An arginine on one of the target's helices was the most distinctive residue of this site, offering both a positive tip for salt bridges and a long aliphatic stem for nonpolar packing. The target was a MarR family EPS-associated transcriptional regulator from Castellaniella sp., possibly a single domain of it, and the binder was a 63-residue minibinder.

Target sequence: RVLVPGHVMYHPVHPMNINWRLLTVSQHGGSVPNMIDTTYEESHLKVLRLLESDPSLSQRDLSKALGISLGKTNYCVRALLDKGLIKMQDFRNSENKLGYAYLLTPAGLATKAEMTRNFLKIKMREYEALKWEIEILRQEAEES

Starting binder: MTPLEKLKKYAKLLEETGKEEYLEKGILAFLDVQGQDIDKEADEAEKIIKKMFKTLREYKEAQ

Structure prediction before any mutation:
């Protein structure tokens, strides 16, 4: 369910699954072709994670935390807003200062969970490949 | 039209109509202002977007 009662401020402008990413076959002996464009999705996941923990982060705060440009940060935040995964809402402390926050919508929380699981799978495959490489190198160093 | 000019336009339209779509459009313009990394404009945009949220809340409370 979304933050707005029964309805979402959501118009999907750009679908997340671009089939061409699945067609760029792995260049290593891996069988995971969908890893090519992980940096883009990883940034979106990282923004969702940061905003879930602190909805009051500014775009500059996000830029610094992610180590990416303000322009890339702006693009990520805008994409998440356009997809209805976050919403911008006023935040009022009792004394007077009106701020704003980026809150995850129910769709945003669900998407974050899905992306987390998918990225864990990708990262575990990368870890296993690295472990294997290290073991091969270790054995080679021992035999010479 | 600069992103700040767009934000000001939508703030005026929201004030005149009370239509939530102008807050939504204003949010997008606000994001574009913040993406320019020009401190003076970003500060002004923050004041405007905060006022837009207040304006919409006032319209909804009047219902």
């Amino acid at each position: 369910r979304v933050l707005v009662p029964g309805h979402v401020m959501y118009h999907p402008v750009h679908p997340m699954n671009i089939n061409w990413r699945l067609l760029t076959v792995s260049q290593h002996g891996g069988s995971v072709p969908n890893m090519i464009d992980t940096t883009y999705e990883e940034s979106h996941l990282k923004v969702l994670r940061l905003l879930e923990s602190d909805p009051s982060l500014s775009q500059r705060d996000l830029s610094k935390a992610l180590g990416i440009s303000l322009g890339k940060t702006n693009y990520c935040v805008r994409a998440l807003l356009d997809k209805g995964l976050i919403k911008m809402q006023d935040f009022r402390n009792s004394e007077n200062k009106l701020g704003y926050a980026y809150l995850l919508t129910p769709a945003g929380l669900a998407t974050k969970a899905e992306m987390t699981r998918n990225f864990l799978k990708i990262k575990m495959r990368e870890y296993e490949a690295l472990k294997w490489e290290i073991e091969i190198l270790r054995q080679e160093a021992e035999e010479s | 039209m600069t992103p700040l000019e767009k934000l000001k336009k939508y703030a005026k339209l929201l004030e005149e109509t009370g239509k939530e779509e102008y807050l939504e459009k204003g949010i997008l313009a606000f994001l574009d202002v913040q993406g320019q990394d020009i401190d003076k404009e970003a500060d002004e945009a923050e004041k405007i977007i905060k006022k837009m949220f207040k304006t919409l809340r006032e319209y909804k409370e009047a219902q």

All structures and outcomes were computed, and none was measured.

That arginine, R78, met the binder's second helix at L28, L31 and D32. Binder D37 and D39 paired with target R60, while the binder's third helix lay against strands bearing M88, D90, L98 and Y100. Each candidate was made from the best design so far, the incumbent, and compared with it. Mutations always refer to the binder.

## Candidate 1: L28M and K50M

The sequence containing L28M and K50M was predicted to bind more tightly, and became the incumbent. M28 kept the leucine's backbone hydrogen bond and packing with target R78. M50 gave up the lysine's hydrogen bond to the target's L98 backbone but spread across L98, G99 and Y100, while binder E46 lost its hydrogen bond to Y100. Broader nonpolar contact may have outweighed those losses, although neither mutation was tested alone.

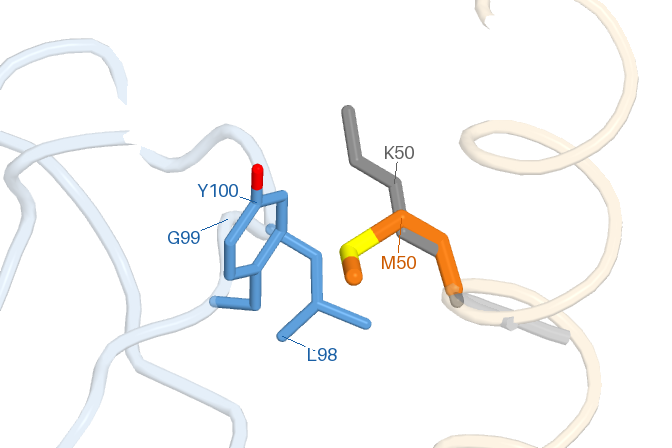
K50M beside target L98, G99 and Y100, with the old side chain gray, the new one orange and target residues blue. Each close-up shows one of several predicted models, with close polar atoms joined by dashes; the text counts only contacts that most of the models share.

## Candidate 2: D32E and I49Y

With D32E and I49Y in place, predicted binding was far weaker. D32 had formed a salt bridge with target R78, and I49 had rested against target M88. The candidate could not be placed reliably on the target, so whether the longer acid or the bulkier ring was responsible remained unknown.

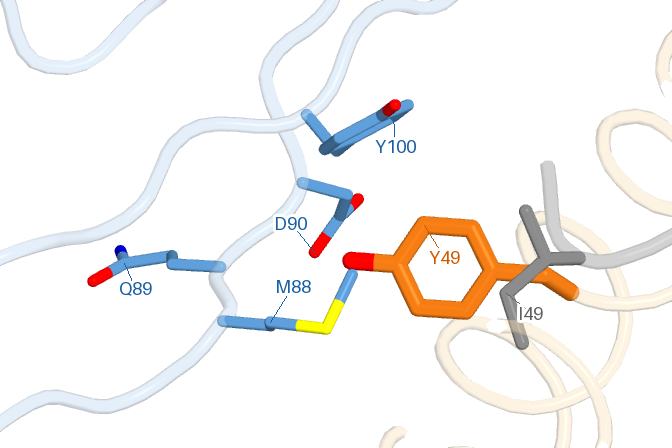
I49Y near target M88, Q89, D90 and Y100.

## Candidate 3: Q34E and E46H

Q34E with E46H amounted to a predicted upgrade, and both were carried forward. In the second helix, Q34 had only grazed target Q59 and L70, whereas E34 hydrogen-bonded to Q59 and Y100, plausibly because a carboxylate accepts well from amide and hydroxyl donors. H46 lay against Y100 as the glutamate had. Binder L31 gained a backbone hydrogen bond to Q59, and I49 left target M88. The credit belonged to the pair.

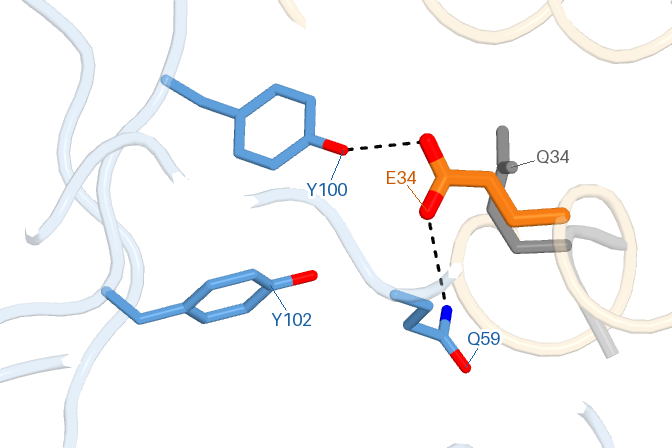
Q34E among target Q59, Y100 and Y102.

## Candidate 4: L31E and R57N

Checked in silico, L31E with R57N looked like a severe downgrade. L31 had nestled among target V77, R78, L81 and Y102, and R57 had formed a salt bridge with target D90. No dependable model of the complex emerged. Placing a charge in a largely nonpolar pocket and removing an ion pair were both plausible causes.

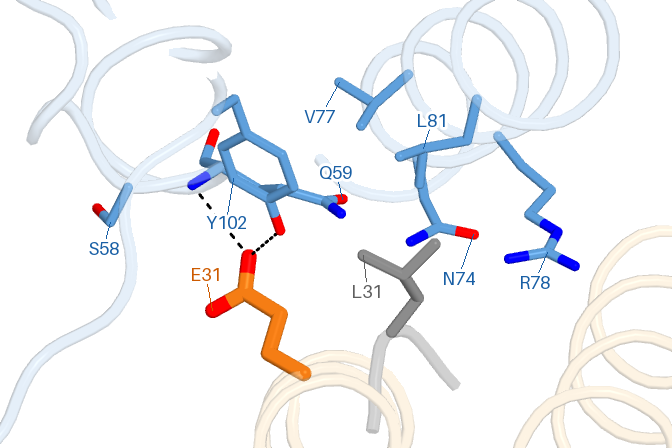
L31E facing target Q59, N74, V77, R78, L81 and Y102.

## Candidate 5: M50I

The sequence containing M50I was predicted to bind about as tightly as the incumbent, which stayed. Isoleucine retained contact with target L98 and G99 but fell short of Y100, suggesting that this position did not need to reach the tyrosine.

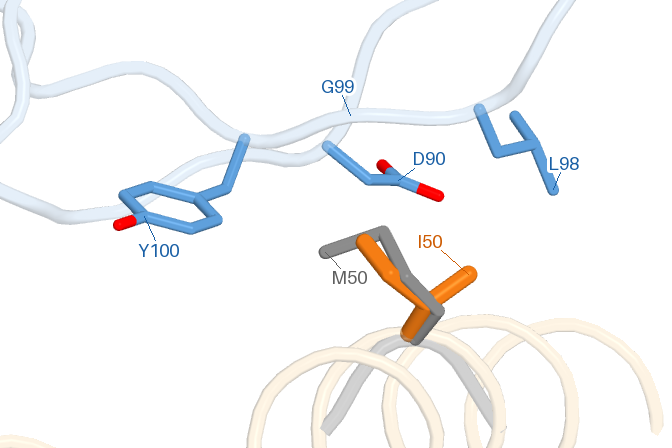
M50I beside target L98, G99 and Y100.

## Candidate 6: F53D and R57D

With F53D and R57D in place, computed binding was much weaker. In the third helix, F53 had covered target M88, Q89 and D90, with R57 pairing with D90. The new arrangement was too uncertain to read, but losing a nonpolar cover and bringing acids toward an acid would both be expected to hurt.

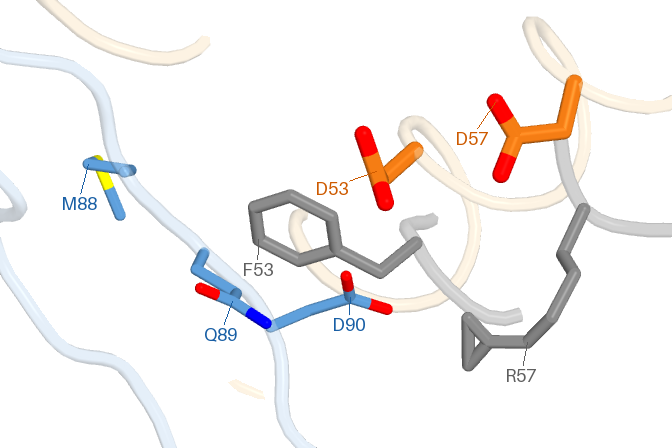
F53D and R57D opposite target M88, Q89 and D90.

## Candidate 7: G35A

G35A proved a large upgrade to predicted binding and joined the incumbent. The glycine had scarcely reached target L70 and N74, whereas alanine's methyl group settled against N74. Binder D32 gained a hydrogen bond to N74, and L31 added packing against target Q59. This mutation alone earned the credit, probably by filling a small gap and perhaps by steadying the second helix, since alanine favors helices far more than glycine does.

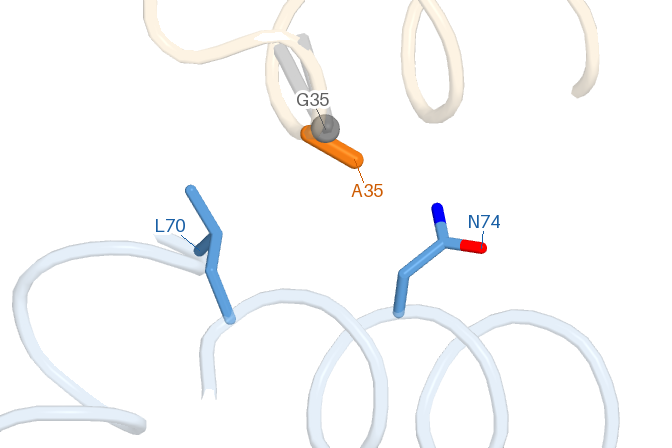
G35A next to target L70 and N74.

## Candidate 8: M50Y

In silico, M50Y looked like a downgrade. Tyrosine found a hydrogen bond to target R92 and still touched L98, but abandoned G99 and Y100. Since isoleucine had managed without Y100, the likelier cost was the ring's poorer fit around L98 and G99, which the new bond did not repay.

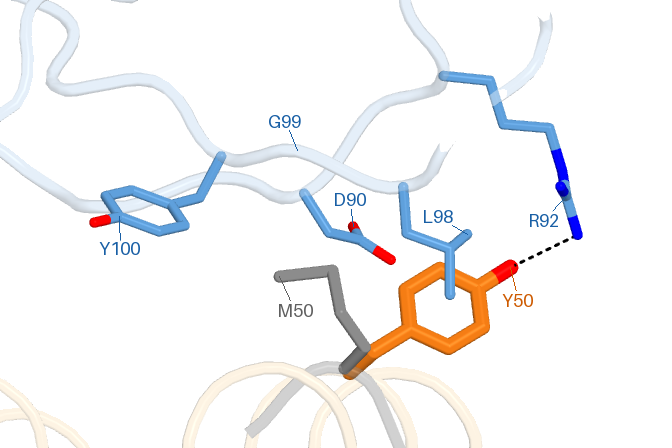
M50Y near target R92, L98, G99 and Y100.

## Candidate 9: E34I and A35L

The sequence containing E34I and A35L was predicted to bind far more loosely. I34 touched target Q59 but could not reproduce the glutamate's hydrogen bonds to Q59 and Y100. L35 still met target N74, yet binder M28 lost its hold on R78 and D82. The leucine may have wedged the helix away, though its effect could not be separated from that of the lost bonds.

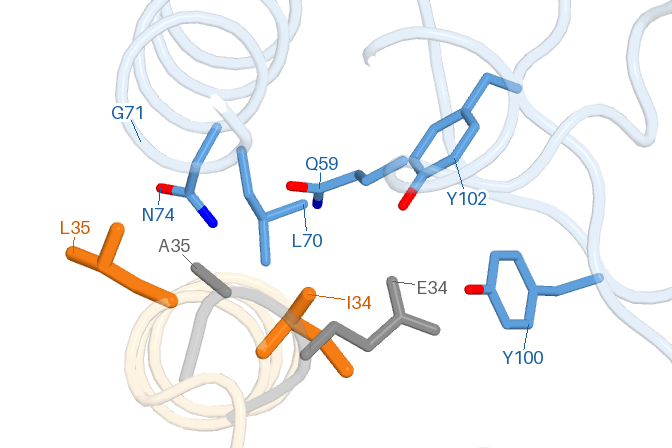
E34I and A35L beside target Q59, L70, N74 and Y100.

## Candidate 10: M28Q

With M28Q in place, modelled binding was weaker. In the incumbent, M28 by now lay against target R78, L81 and D82. Glutamine kept the backbone hydrogen bond to R78 and added one from its side chain, but shed that packing. Binder L31 also lost its packing with Q59, and D32 its bond to N74. Nonpolar coverage seemed worth more here than an extra hydrogen bond.

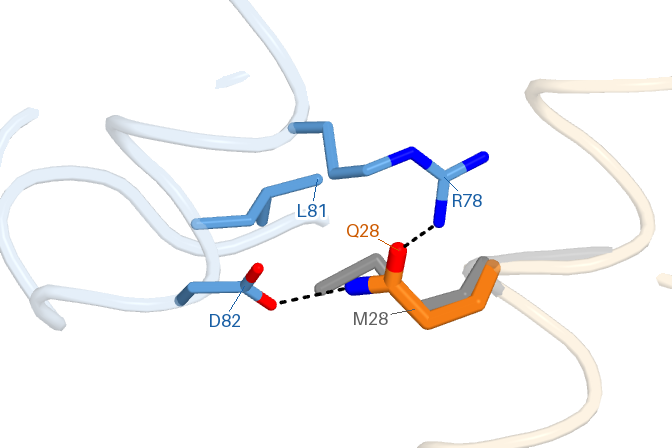
M28Q near target R78, L81 and D82.

## Candidate 11: F53Y

F53Y was a neutral mutation in the predictions and was not retained. The ring still covered target M88, Q89 and D90, and its hydroxyl bonded to the M88 backbone. Such a bond may merely replace one made with water.

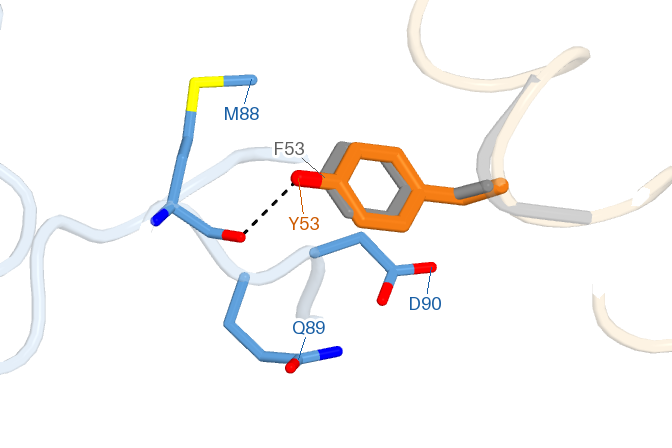
F53Y over target M88, Q89 and D90.

## Candidate 12: E34D

Checked computationally, E34D came out even, leaving the incumbent in place. The shorter acid kept the hydrogen bond to target Q59 but not to Y100, and binder L31 lost its packing with R78. The bond to Y100 therefore appeared dispensable.

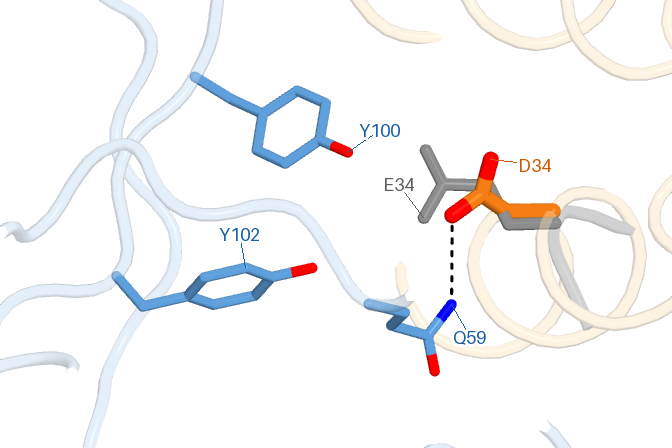
E34D near target Q59, Y100 and Y102.

## Candidate 13: E21K and M50A

The sequence containing E21K and M50A was predicted to bind more loosely. Position 21 made no persistent target contact with either residue. A50 only brushed target L98, where methionine had spanned L98, G99 and Y100. Lost packing was the simpler explanation, although the charge reversal could have contributed.

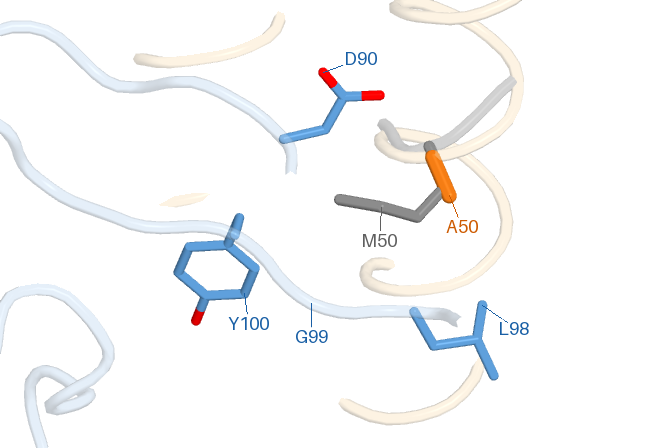
M50A beside target L98, G99 and Y100.

## Candidate 14: L31F and H46E

With L31F and H46E in place, predicted binding fell sharply. F31 remained among target V77, R78, L81 and Y102 but lost Q59. Binder M28 lost its backbone bond to R78 and its contact with D82, and D32 its bond to N74. E46 lay against target Y100 as histidine had. The disturbance along the second helix suggested an oversized ring, without clearing H46E.

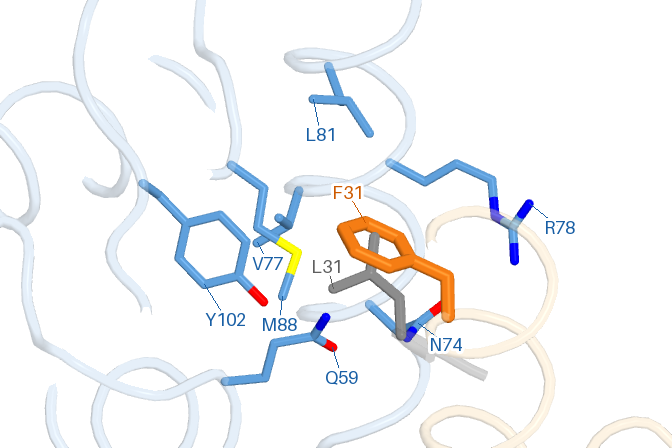
L31F among target Q59, V77, R78, L81 and Y102.

## Candidate 15: M28F and L31Q

M28F with L31Q made little difference to computed binding, and neither was kept. F28 preserved the methionine's contacts with target R78, L81 and D82. Q31 still occupied the leucine's pocket and added side-chain hydrogen bonds to target Q59 and Y102, although its backbone bond to N74 vanished, as did binder E34's bond to Q59. A neutral amide seemed acceptable here when it found partners.

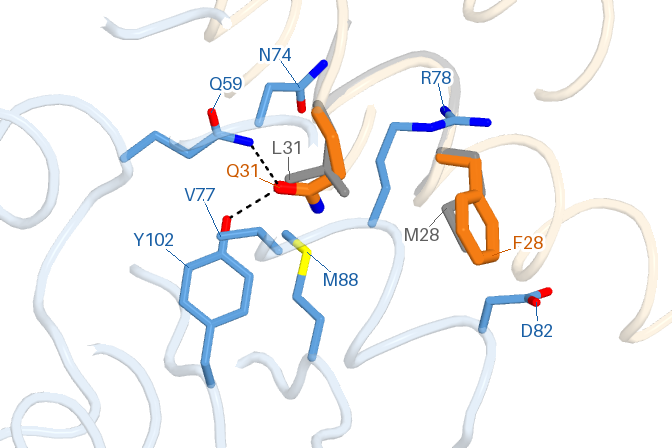
M28F and L31Q near target Q59, R78, D82 and Y102.

## Candidate 16: L31V and D37Y

In silico, L31V with D37Y looked evenly matched with the incumbent, which stood. Valine retained packing only with target L81 and Y102. In the binder's loop, Y37 replaced a salt bridge to target R60 with a backbone hydrogen bond and left L70; D39 lost its bridge too. New contacts, including binder I27 with L81, D32 packing with R78 and the E34 backbone with R60, may have compensated.

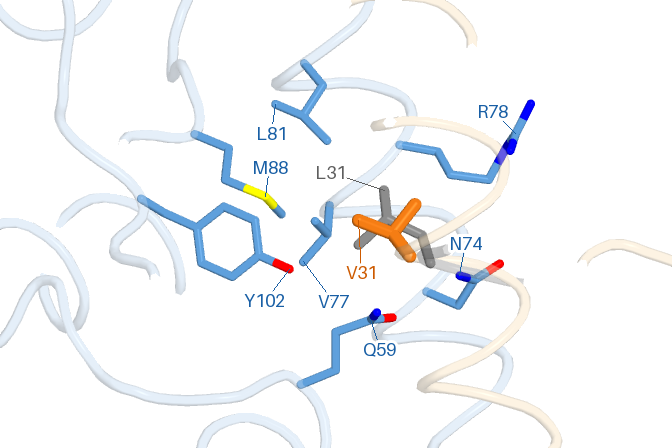
L31V facing target V77, R78, L81 and Y102.

## Candidate 17: F53L

The sequence containing F53L was predicted to bind with essentially unchanged tightness and was set aside. Leucine covered target M88 and D90 but missed Q89, and binder L31 slipped from Y102. Nonpolar bulk apparently sufficed without an aromatic ring.

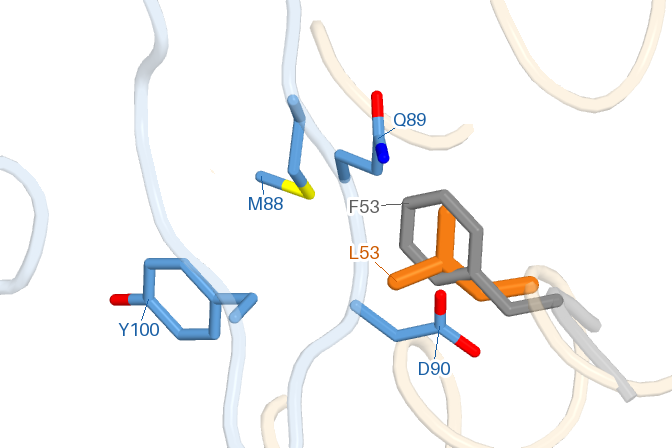
F53L over target M88, Q89 and D90.

## Candidate 18: M28E and L31F

With M28E and L31F in place, predicted binding was far weaker. The original residues had together covered target R78 and L81, and their replacements yielded no trustworthy docking arrangement. An acid near target D82 and a crowded pocket at binder position 31 were both plausible liabilities.

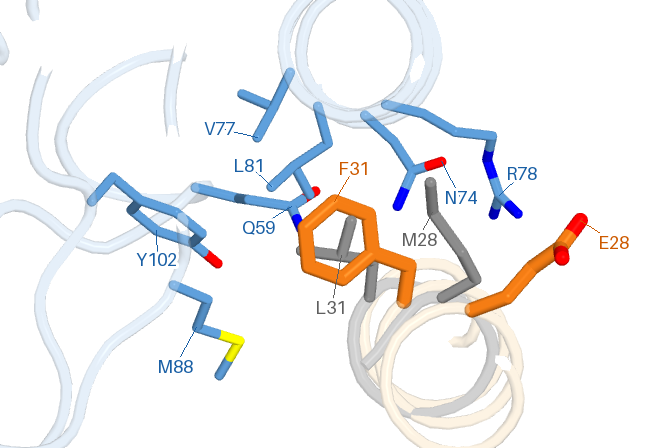
M28E and L31F near target V77, R78, L81 and Y102.

## What the target favored

Candidate 7 was the best design overall, carrying L28M, Q34E, G35A, E46H and K50M. Its modelled interface was confident, and its predicted binding far exceeded that of the start.

Final binder: MTPLEKLKKYAKLLEETGKEEYLEKGIMAFLDVEAQDIDKEADEAHKIIMKMFKTLREYKEAQ

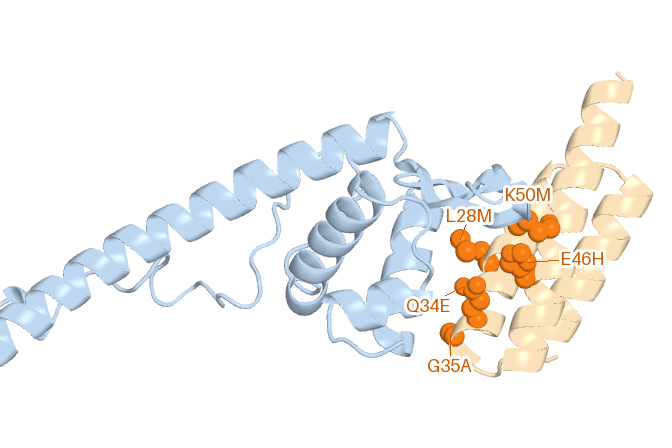
The final complex, with the target pale blue, the binder pale orange and side chains that differ from the start as orange spheres.

Along the second helix, the predictions favored a sizeable nonpolar residue at 28 over target R78 and L81, and a moderately sized, uncharged one at 31 among V77, L81 and Y102. They favored an acid at 34 bonding to Q59 and, most clearly, alanine at 35 against N74.

Along the third helix, they favored methionine or isoleucine at 50 over target L98 and G99, and phenylalanine, tyrosine or leucine at 53 over M88. The best design also kept binder I27, F30 and H46 against M88 or Y100, and salt bridges from D32 to target R78, R57 to D90, and D37 and D39 to R60. None of these was tested singly, and one candidate held level without the R60 bridges.

The predictions disfavored trading packing for a hydrogen bond, as with glutamine at 28 or tyrosine at 50. On the less certain evidence of paired mutations, they also argued against acids at 28, 31, 53 and 57, phenylalanine at 31, bulky nonpolar residues at 34 and 35, alanine at 50, and D32E combined with I49Y.